# Fitting a helical minibinder to a Pseudomonas DUF3077 protein

The binder covers a long, mostly helical surface on a DUF3077 domain-containing protein from Pseudomonas. Alanine, valine, leucine and methionine make up much of it, with a few polar side chains among them. The binder has 65 residues and lays two helices, joined by a loop, along this surface.

Target sequence: MDKPVPAPPASELQFFTTTPDLSFEDALAHASSVLRCAAVAAQMAGDRLEGTSRTLVLSVMHLVDMASVMVDRSLECMQPS

Starting binder: MKSIIEQIKELISPLADLLSEIAKANEDSPDGEEVLAEISVAKPKLYEVEPLLSIVIAIEREAKN

Structure prediction before any mutation:
């Protein structure tokens, strides 16, 4: 019992054949990353604008960034159980 | 009731449309080509997210059953 071999039991309890769990985490993590990239691109567009157009594009950037945060929180809620 | 993920997915198209309208509104501005270039990066990334969220939604619905 003294070998700190990682507990394959935890992995085996997940039933590695359950593709939905792996796809679920991968999809959320990827979505969060892509949303952040979209927010950066929107910010760069907004930084080149003035007036109302700037305000609207930066608002889009903020909404996309919030969406990425919400995706991250959803991922956290689903993993620790 | 709609999950948070479904709500985010429903916002993608309106946000992408808004970016397109802003690019059109500024196409003749001094920086119009650069604005279009940046928006042309942002829009495909927003649309790339949709199928990812659809996978999550499908899994959520399976878990309900």
């Amino acid at each position: 019992m003294d070998k700190p071999v990682p507990a394959p039991p935890a992995s085996e309890l997940q039933f590695f054949t359950t593709t939905p769990d792996l796809s679920f985490e991968d999809a959320l993590a990827h979505a969060s990353s892509v949303l952040r990239c979209a927010a950066v691109a929107a910010q760069m567009a907004g930084d080149r604008l003035e007036g109302t157009s700037r305000t609207l594009v930066l608002s889009v950037m903020h909404l996309v960034d919030m969406a990425s945060v919400m995706v991250d929180r959803s991922l956290e809620c689903m993993q620790p159980s | 009731m709609k999950s948070i993920i479904e709500q985010i997915k429903e916002l993608i198209s309106p946000l992408a449309d808004l970016l397109s309208e802003i690019a059109k509104a500024n196409e003749d501005s001094p920086d119009g080509e650069e604005v279009l270039a940046e928006i042309s990066v942002a829009k495909p990334k927003l649309y790339e997210v949709e199928p990812l969220l659809s996978i999550v939604i499908a899994i959520e619905r399976e878990a309900k059953n």

Every structure and effect described here comes from computational prediction, with nothing measured. Each candidate is made from the running best and compared with it.

## Asp31Leu

Asp31, in the binder's loop, only grazes the target's Arg48. What happens to binding in the Asp31Leu variant?

It is predicted to go down. Leucine does pack against Arg48, but nonpolar contact here apparently fails to make up for losing a polar side chain.

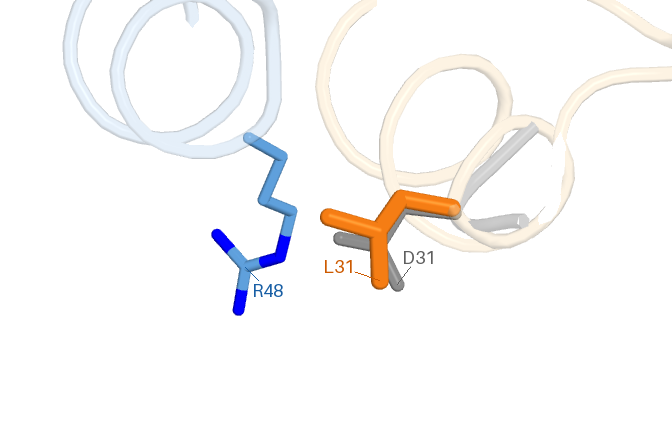
Asp31Leu beside the target's Arg48, with the old side chain gray, the new one orange and target residues blue. In every panel, a dashed line is a polar contact in that particular model; some don't hold up in repeat predictions, and the text doesn't count them.

## Asp31Tyr

Asp31Tyr puts an aromatic ring in place of the same lightly engaged aspartate. Is binding to the target enhanced?

No, predicted binding is diminished. Tyrosine only brushes Arg48, so the extra bulk seems to buy no useful contact.

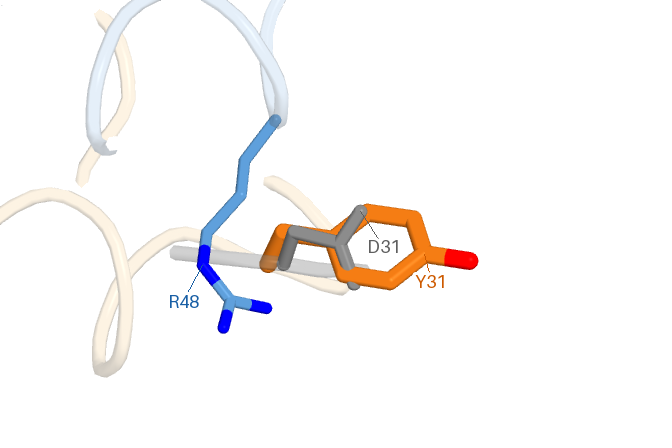
Asp31Tyr near the target's Arg48.

## Glu38Thr/Glu48Asn

On the binder's second helix, Glu38 packs against the target's Met44 and Ala45, while Glu48 hydrogen-bonds to His30 and rests on Val34. Does Glu38Thr/Glu48Asn raise binding?

It doesn't; it lowers predicted binding, and the complex cannot be modelled with confidence. Both replacements are shorter and uncharged, so they may fall short of the old partners, though either could be responsible.

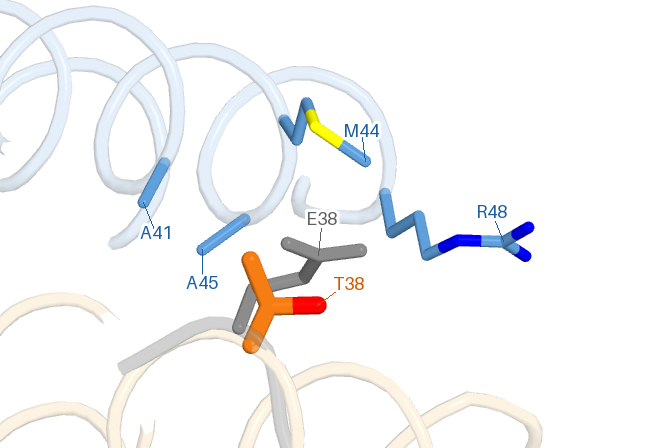
Glu38Thr with the target's Ala41, Met44, Ala45 and Arg48.

## Asp31Asn

Asp31Asn swaps the loop's carboxylate, which skims the target's Arg48, for an amide of similar size. Is complex formation favoured or disfavoured?

Favoured, in the prediction, and this candidate becomes the running best. Asn31 packs against Arg48 and hydrogen-bonds to its backbone. An amide can donate a hydrogen bond to a backbone carbonyl, which aspartate and leucine side chains cannot, and it is far more compact than tyrosine. That combination probably explains the gain.

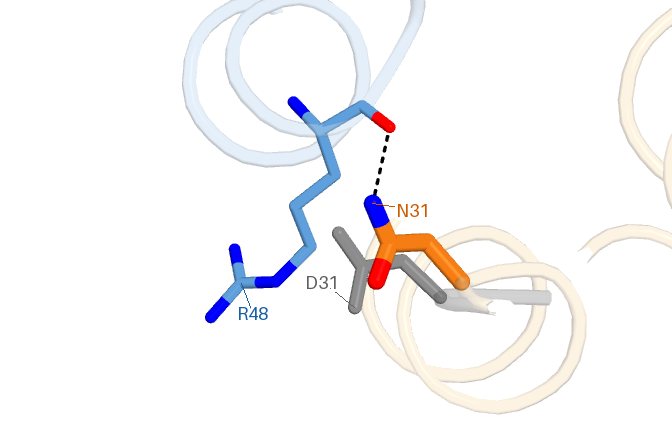
Asp31Asn beside the target's Arg48.

## Asn31Trp/Val49Met

The binder's Asn31 now holds the backbone of the target's Arg48, and its Val49, on the second helix, sits against Ala31, Val34 and Leu35. What does Asn31Trp/Val49Met do to affinity?

It lowers predicted affinity sharply, leaving no reliable pose. Tryptophan gives up the amide, and methionine may crowd a closely packed spot. Their separate costs are unknown.

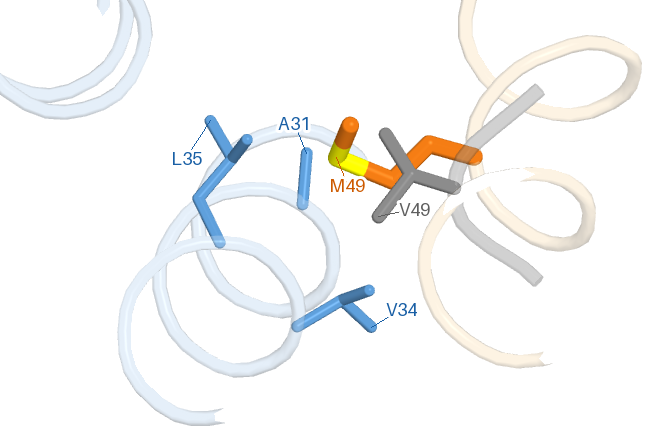
Val49Met with the target's Ala31, Val34 and Leu35.

## Glu38Leu/Leu46His

In the running best, the binder's Glu38 forms a salt bridge with the target's Arg48 as well as touching Met44 and Ala45. Leu46, further along the second helix, packs on Ala38 and Val64. What happens to binding with Glu38Leu/Leu46His?

It likely drops a long way, and the binder's placement becomes uncertain. Losing the salt bridge and putting a polar ring into a nonpolar site are both plausible causes.

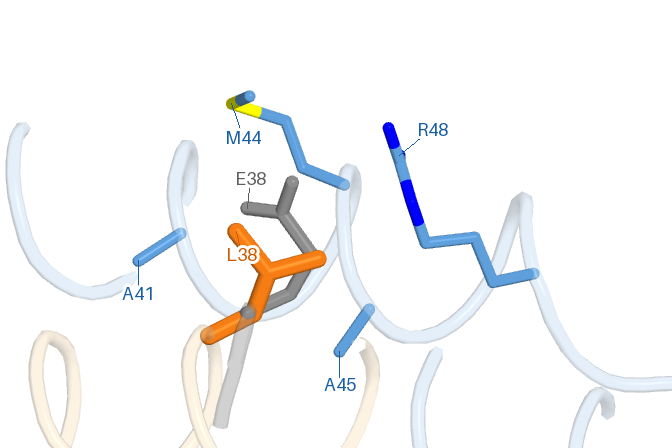
Glu38Leu with the target's Ala41, Met44, Ala45 and Arg48.

## Leu18Ala/Glu38Val

Leu18, on the binder's first helix, touches the target's Val60, while Glu38 lies against Met44 and Ala45 and pairs with Arg48. Does Leu18Ala/Glu38Val enhance binding?

No, modelled binding is greatly diminished, with no trustworthy pose. Alanine offers less packing surface, and valine is uncharged and less comfortable in a helix than glutamate. Every candidate replacing Glu38 has lost ground, but always with a second change present.

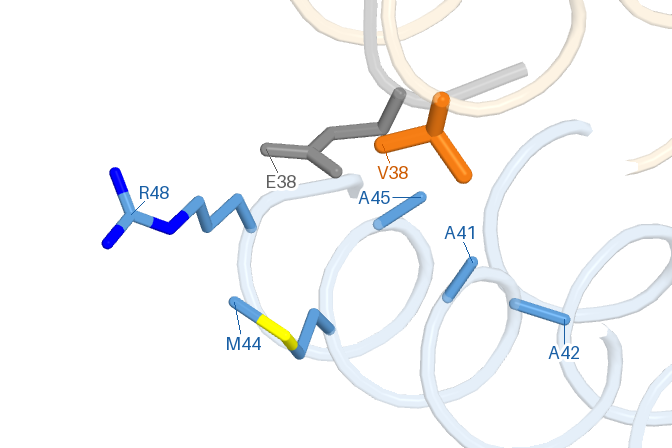
Glu38Val with the target's Ala41, Ala42, Met44, Ala45 and Arg48.

## Ile39Gln/Leu53His

On the binder's second helix, Ile39 packs against the target's Ala45, and Leu53 makes glancing contact with Ala31. Does Ile39Gln/Leu53His raise binding?

It doesn't; predicted binding falls steeply and no dependable complex emerges. The target's alanine side chains offer these polar replacements nothing to hydrogen-bond with. The changes might also loosen the packing between the binder's own helices.

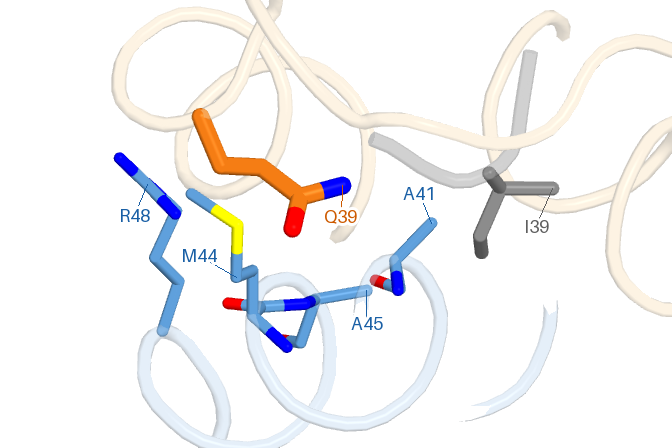
Ile39Gln, laid onto the earlier design's pose, with the target's Ala41, Met44, Ala45 and Arg48.

## Leu19Gln/Glu48Asp

Leu19, on the binder's first helix, covers the target's Val57 and Val60, and Glu48 reaches His30 and Val34. Is complex formation favoured or disfavoured by Leu19Gln/Glu48Asp?

Strongly disfavoured, according to the prediction, which settles on no clear pose. Glutamine may suit the valines poorly, and aspartate keeps the charge but may be too short for His30. The pair does not reveal which matters more.

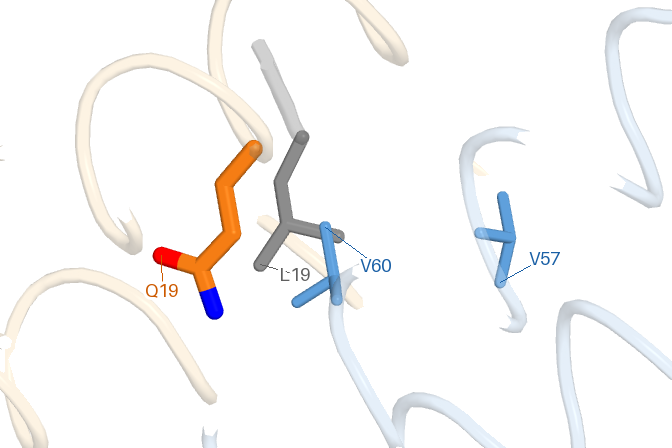
Leu19Gln with the target's Val57 and Val60.

## Val35Ile/Leu46Tyr

Val35, early in the binder's second helix, touches the target's Arg48 and Leu49, while Leu46 meets Ala38 and Val64. What does Val35Ile/Leu46Tyr do to affinity?

It cuts the expected affinity heavily, and the docking is unreliable. Both side chains grow, tyrosine much more, so crowding is a reasonable guess.

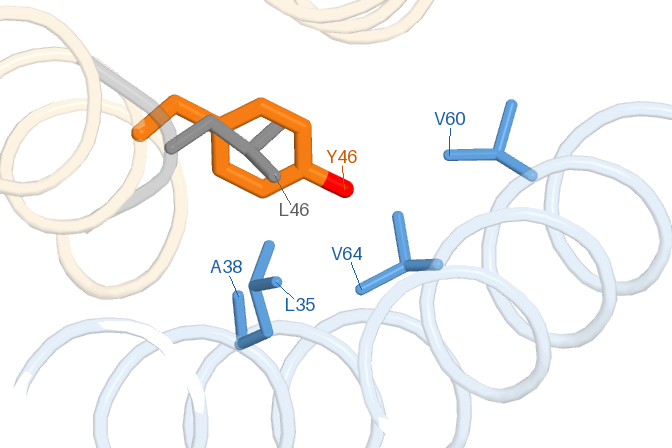
Leu46Tyr with the target's Leu35, Ala38, Val60 and Val64.

## Leu46Val/Val56Arg

The binder's Leu46 bridges the target's Ala38 and Val64, and Val56, late in the second helix, rests on Phe24 and Leu28. What happens to binding in the Leu46Val/Val56Arg variant?

It likely goes far down, with no credible pose. Valine shortens the reach of position 46, while arginine brings a long, charged side chain to a greasy patch. Either could disrupt the fit.

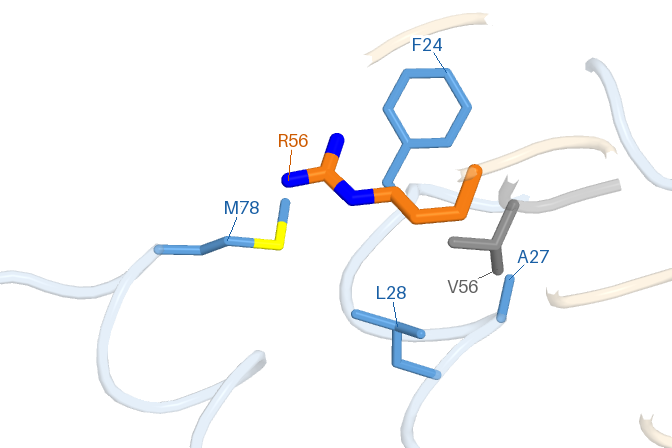
Val56Arg with the target's Phe24, Ala27, Leu28 and Met78.

## Leu15Gln/Asn65Gln

Leu15, midway along the binder's first helix, packs against the target's Val60 and Leu63. Asn65, the binder's terminal residue, has no lasting target contact. Is binding enhanced by Leu15Gln/Asn65Gln?

Yes, predicted binding is enhanced, and both changes join Asn31 in the running best. Gln15 keeps Val60 but lets go of Leu63, and Gln65 remains unengaged. Elsewhere, the binder's Leu11 gains contact with Met66, and its Glu60 loses contact with Phe24.

A small resettling of the first helix may help, but the contacts do not clearly explain the gain, and neither change is tested alone.

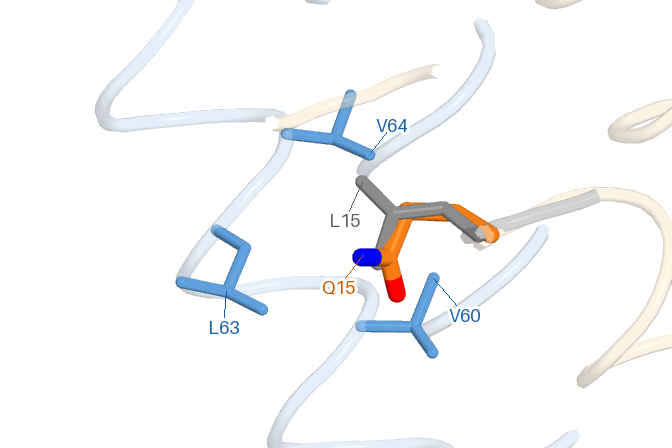
Leu15Gln with the target's Val60, Leu63 and Val64.

## Leu46Val

Here Leu46Val comes alone, trimming the binder side chain that spans the target's Ala38 and Val64. Does it raise binding?

It doesn't; computed binding is lower. Val46 loses Val64 and scarcely reaches Ala38, and the binder's Leu19 slips off Val57. The site seems to want leucine's length and nonpolar shape, which also fits the histidine and tyrosine results. The steeper fall with Leu46Val/Val56Arg suggests that arginine added a cost, although that candidate had a different parent.

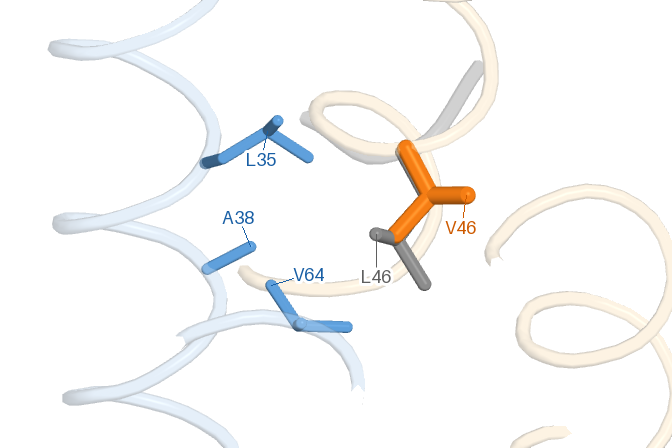
Leu46Val with the target's Leu35, Ala38 and Val64.

## Leu52Phe/Ile59Leu

Toward the end of the binder's second helix, Leu52 sits on the target's His30 and Ala31, and Ile59 touches Phe24. Is complex formation favoured or disfavoured by Leu52Phe/Ile59Leu?

The prediction has it disfavoured. Phe52 keeps His30 but trades Ala31 for Ala27, while Leu59 still meets Phe24. The rigid ring may fit less snugly, but these modest shifts do not pin the loss on either change.

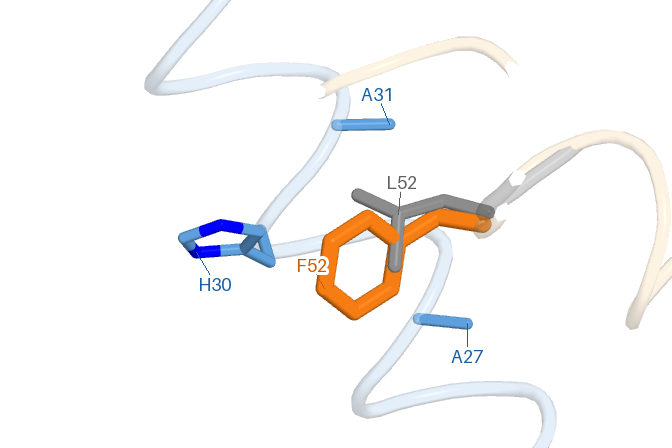
Leu52Phe with the target's Ala27, His30 and Ala31.

## Ile8Asn

Ile8, early in the binder's first helix, nestles against the target's Ala67, Met70 and Val71. What does Ile8Asn do to affinity?

It lowers predicted affinity by a wide margin. Asn8 keeps Ala67 and Met70 but loses Val71. The binder's Leu11 also comes away from Leu63, Met66 and Ala67, although Gln15 picks up Leu63. Isoleucine probably anchors this end of the helix, so a smaller, polar residue unsettles its neighbours too.

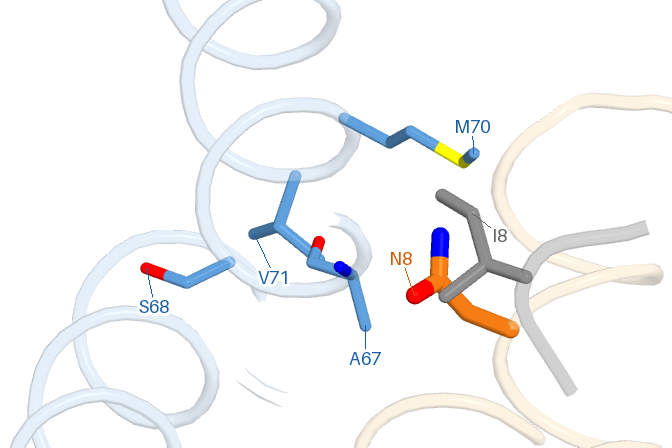
Ile8Asn with the target's Ala67, Ser68, Met70 and Val71.

## Leu18Arg/Val49Ala

The binder's Leu18 lies against the target's Val60, and its Val49 contacts Ala31, Val34 and Leu35. What happens to binding with Leu18Arg/Val49Ala?

It likely goes up, and this candidate becomes the running best. Arg18 only skims Val60 and Leu63, and Ala49 retains just Leu35. Elsewhere, the binder's Gln15 gains Val64, its Ala42 gains Ala38 and its Leu52 gains Ala27, while Leu19 loses Val57.

A smaller residue at binder position 49 may let the helices settle closer, consistent with the loss when methionine was there. Arginine may suit a position at the interface's edge. Neither change can take the credit alone.

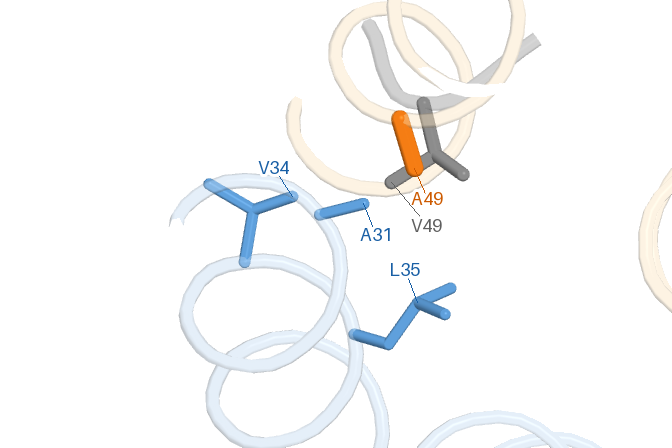
Val49Ala with the target's Ala31, Val34 and Leu35.

## Ile22Tyr

Ile22, late in the binder's first helix, packs against the target's Leu56 and Val57. Is binding enhanced by Ile22Tyr?

No, predicted binding is much diminished, and the binder has no well-defined placement. Tyrosine's long, flat ring probably cannot fit where the compact isoleucine sits.

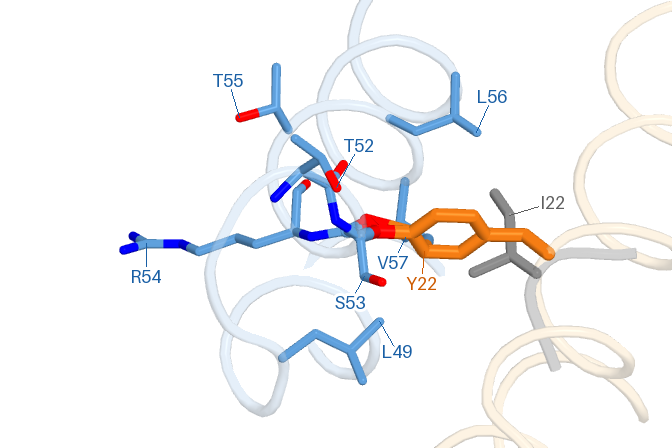
Ile22Tyr with target residues including Leu49, Ser53, Leu56 and Val57.

## The resulting design

The best design overall carries Leu15Gln/Leu18Arg/Asp31Asn/Val49Ala/Asn65Gln. It is predicted to bind far better than the starting binder, and its interface is modelled with confidence.

Final binder: MKSIIEQIKELISPQADRLSEIAKANEDSPNGEEVLAEISVAKPKLYEAEPLLSIVIAIEREAKQ

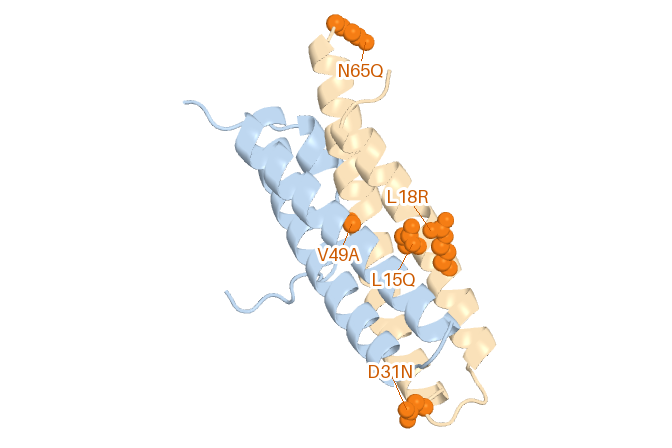
The final complex, with the target pale blue, the binder pale orange and side chains that differ from the start as orange spheres.

## What this target wants

The predictions favour medium-sized aliphatic anchors. The clearest are the binder's Ile8 against the target's Ala67, Met70 and Val71, Ile22 against Leu56 and Val57, and Leu46 between Ala38 and Val64. Leu11, Leu19, Leu52 and Val56 extend this nonpolar face, though none is tested alone.

In the binder's loop, they favour a compact amide at position 31 that can bond to the backbone of the target's Arg48. Glu38, beside Met44 and Ala45, and Glu48, bonded to His30, look worth keeping, on the weaker evidence of paired changes.

More hydrophobic contact is not always predicted to be better. Gln15, Arg18 and Ala49 each arrive in a favoured pair while giving up some packing of their own. What the predictions discourage is a polar residue at binder position 8, a shorter one at 46, and bulky rings at 22 or 31. Every candidate that introduces an aromatic side chain is predicted to bind less well.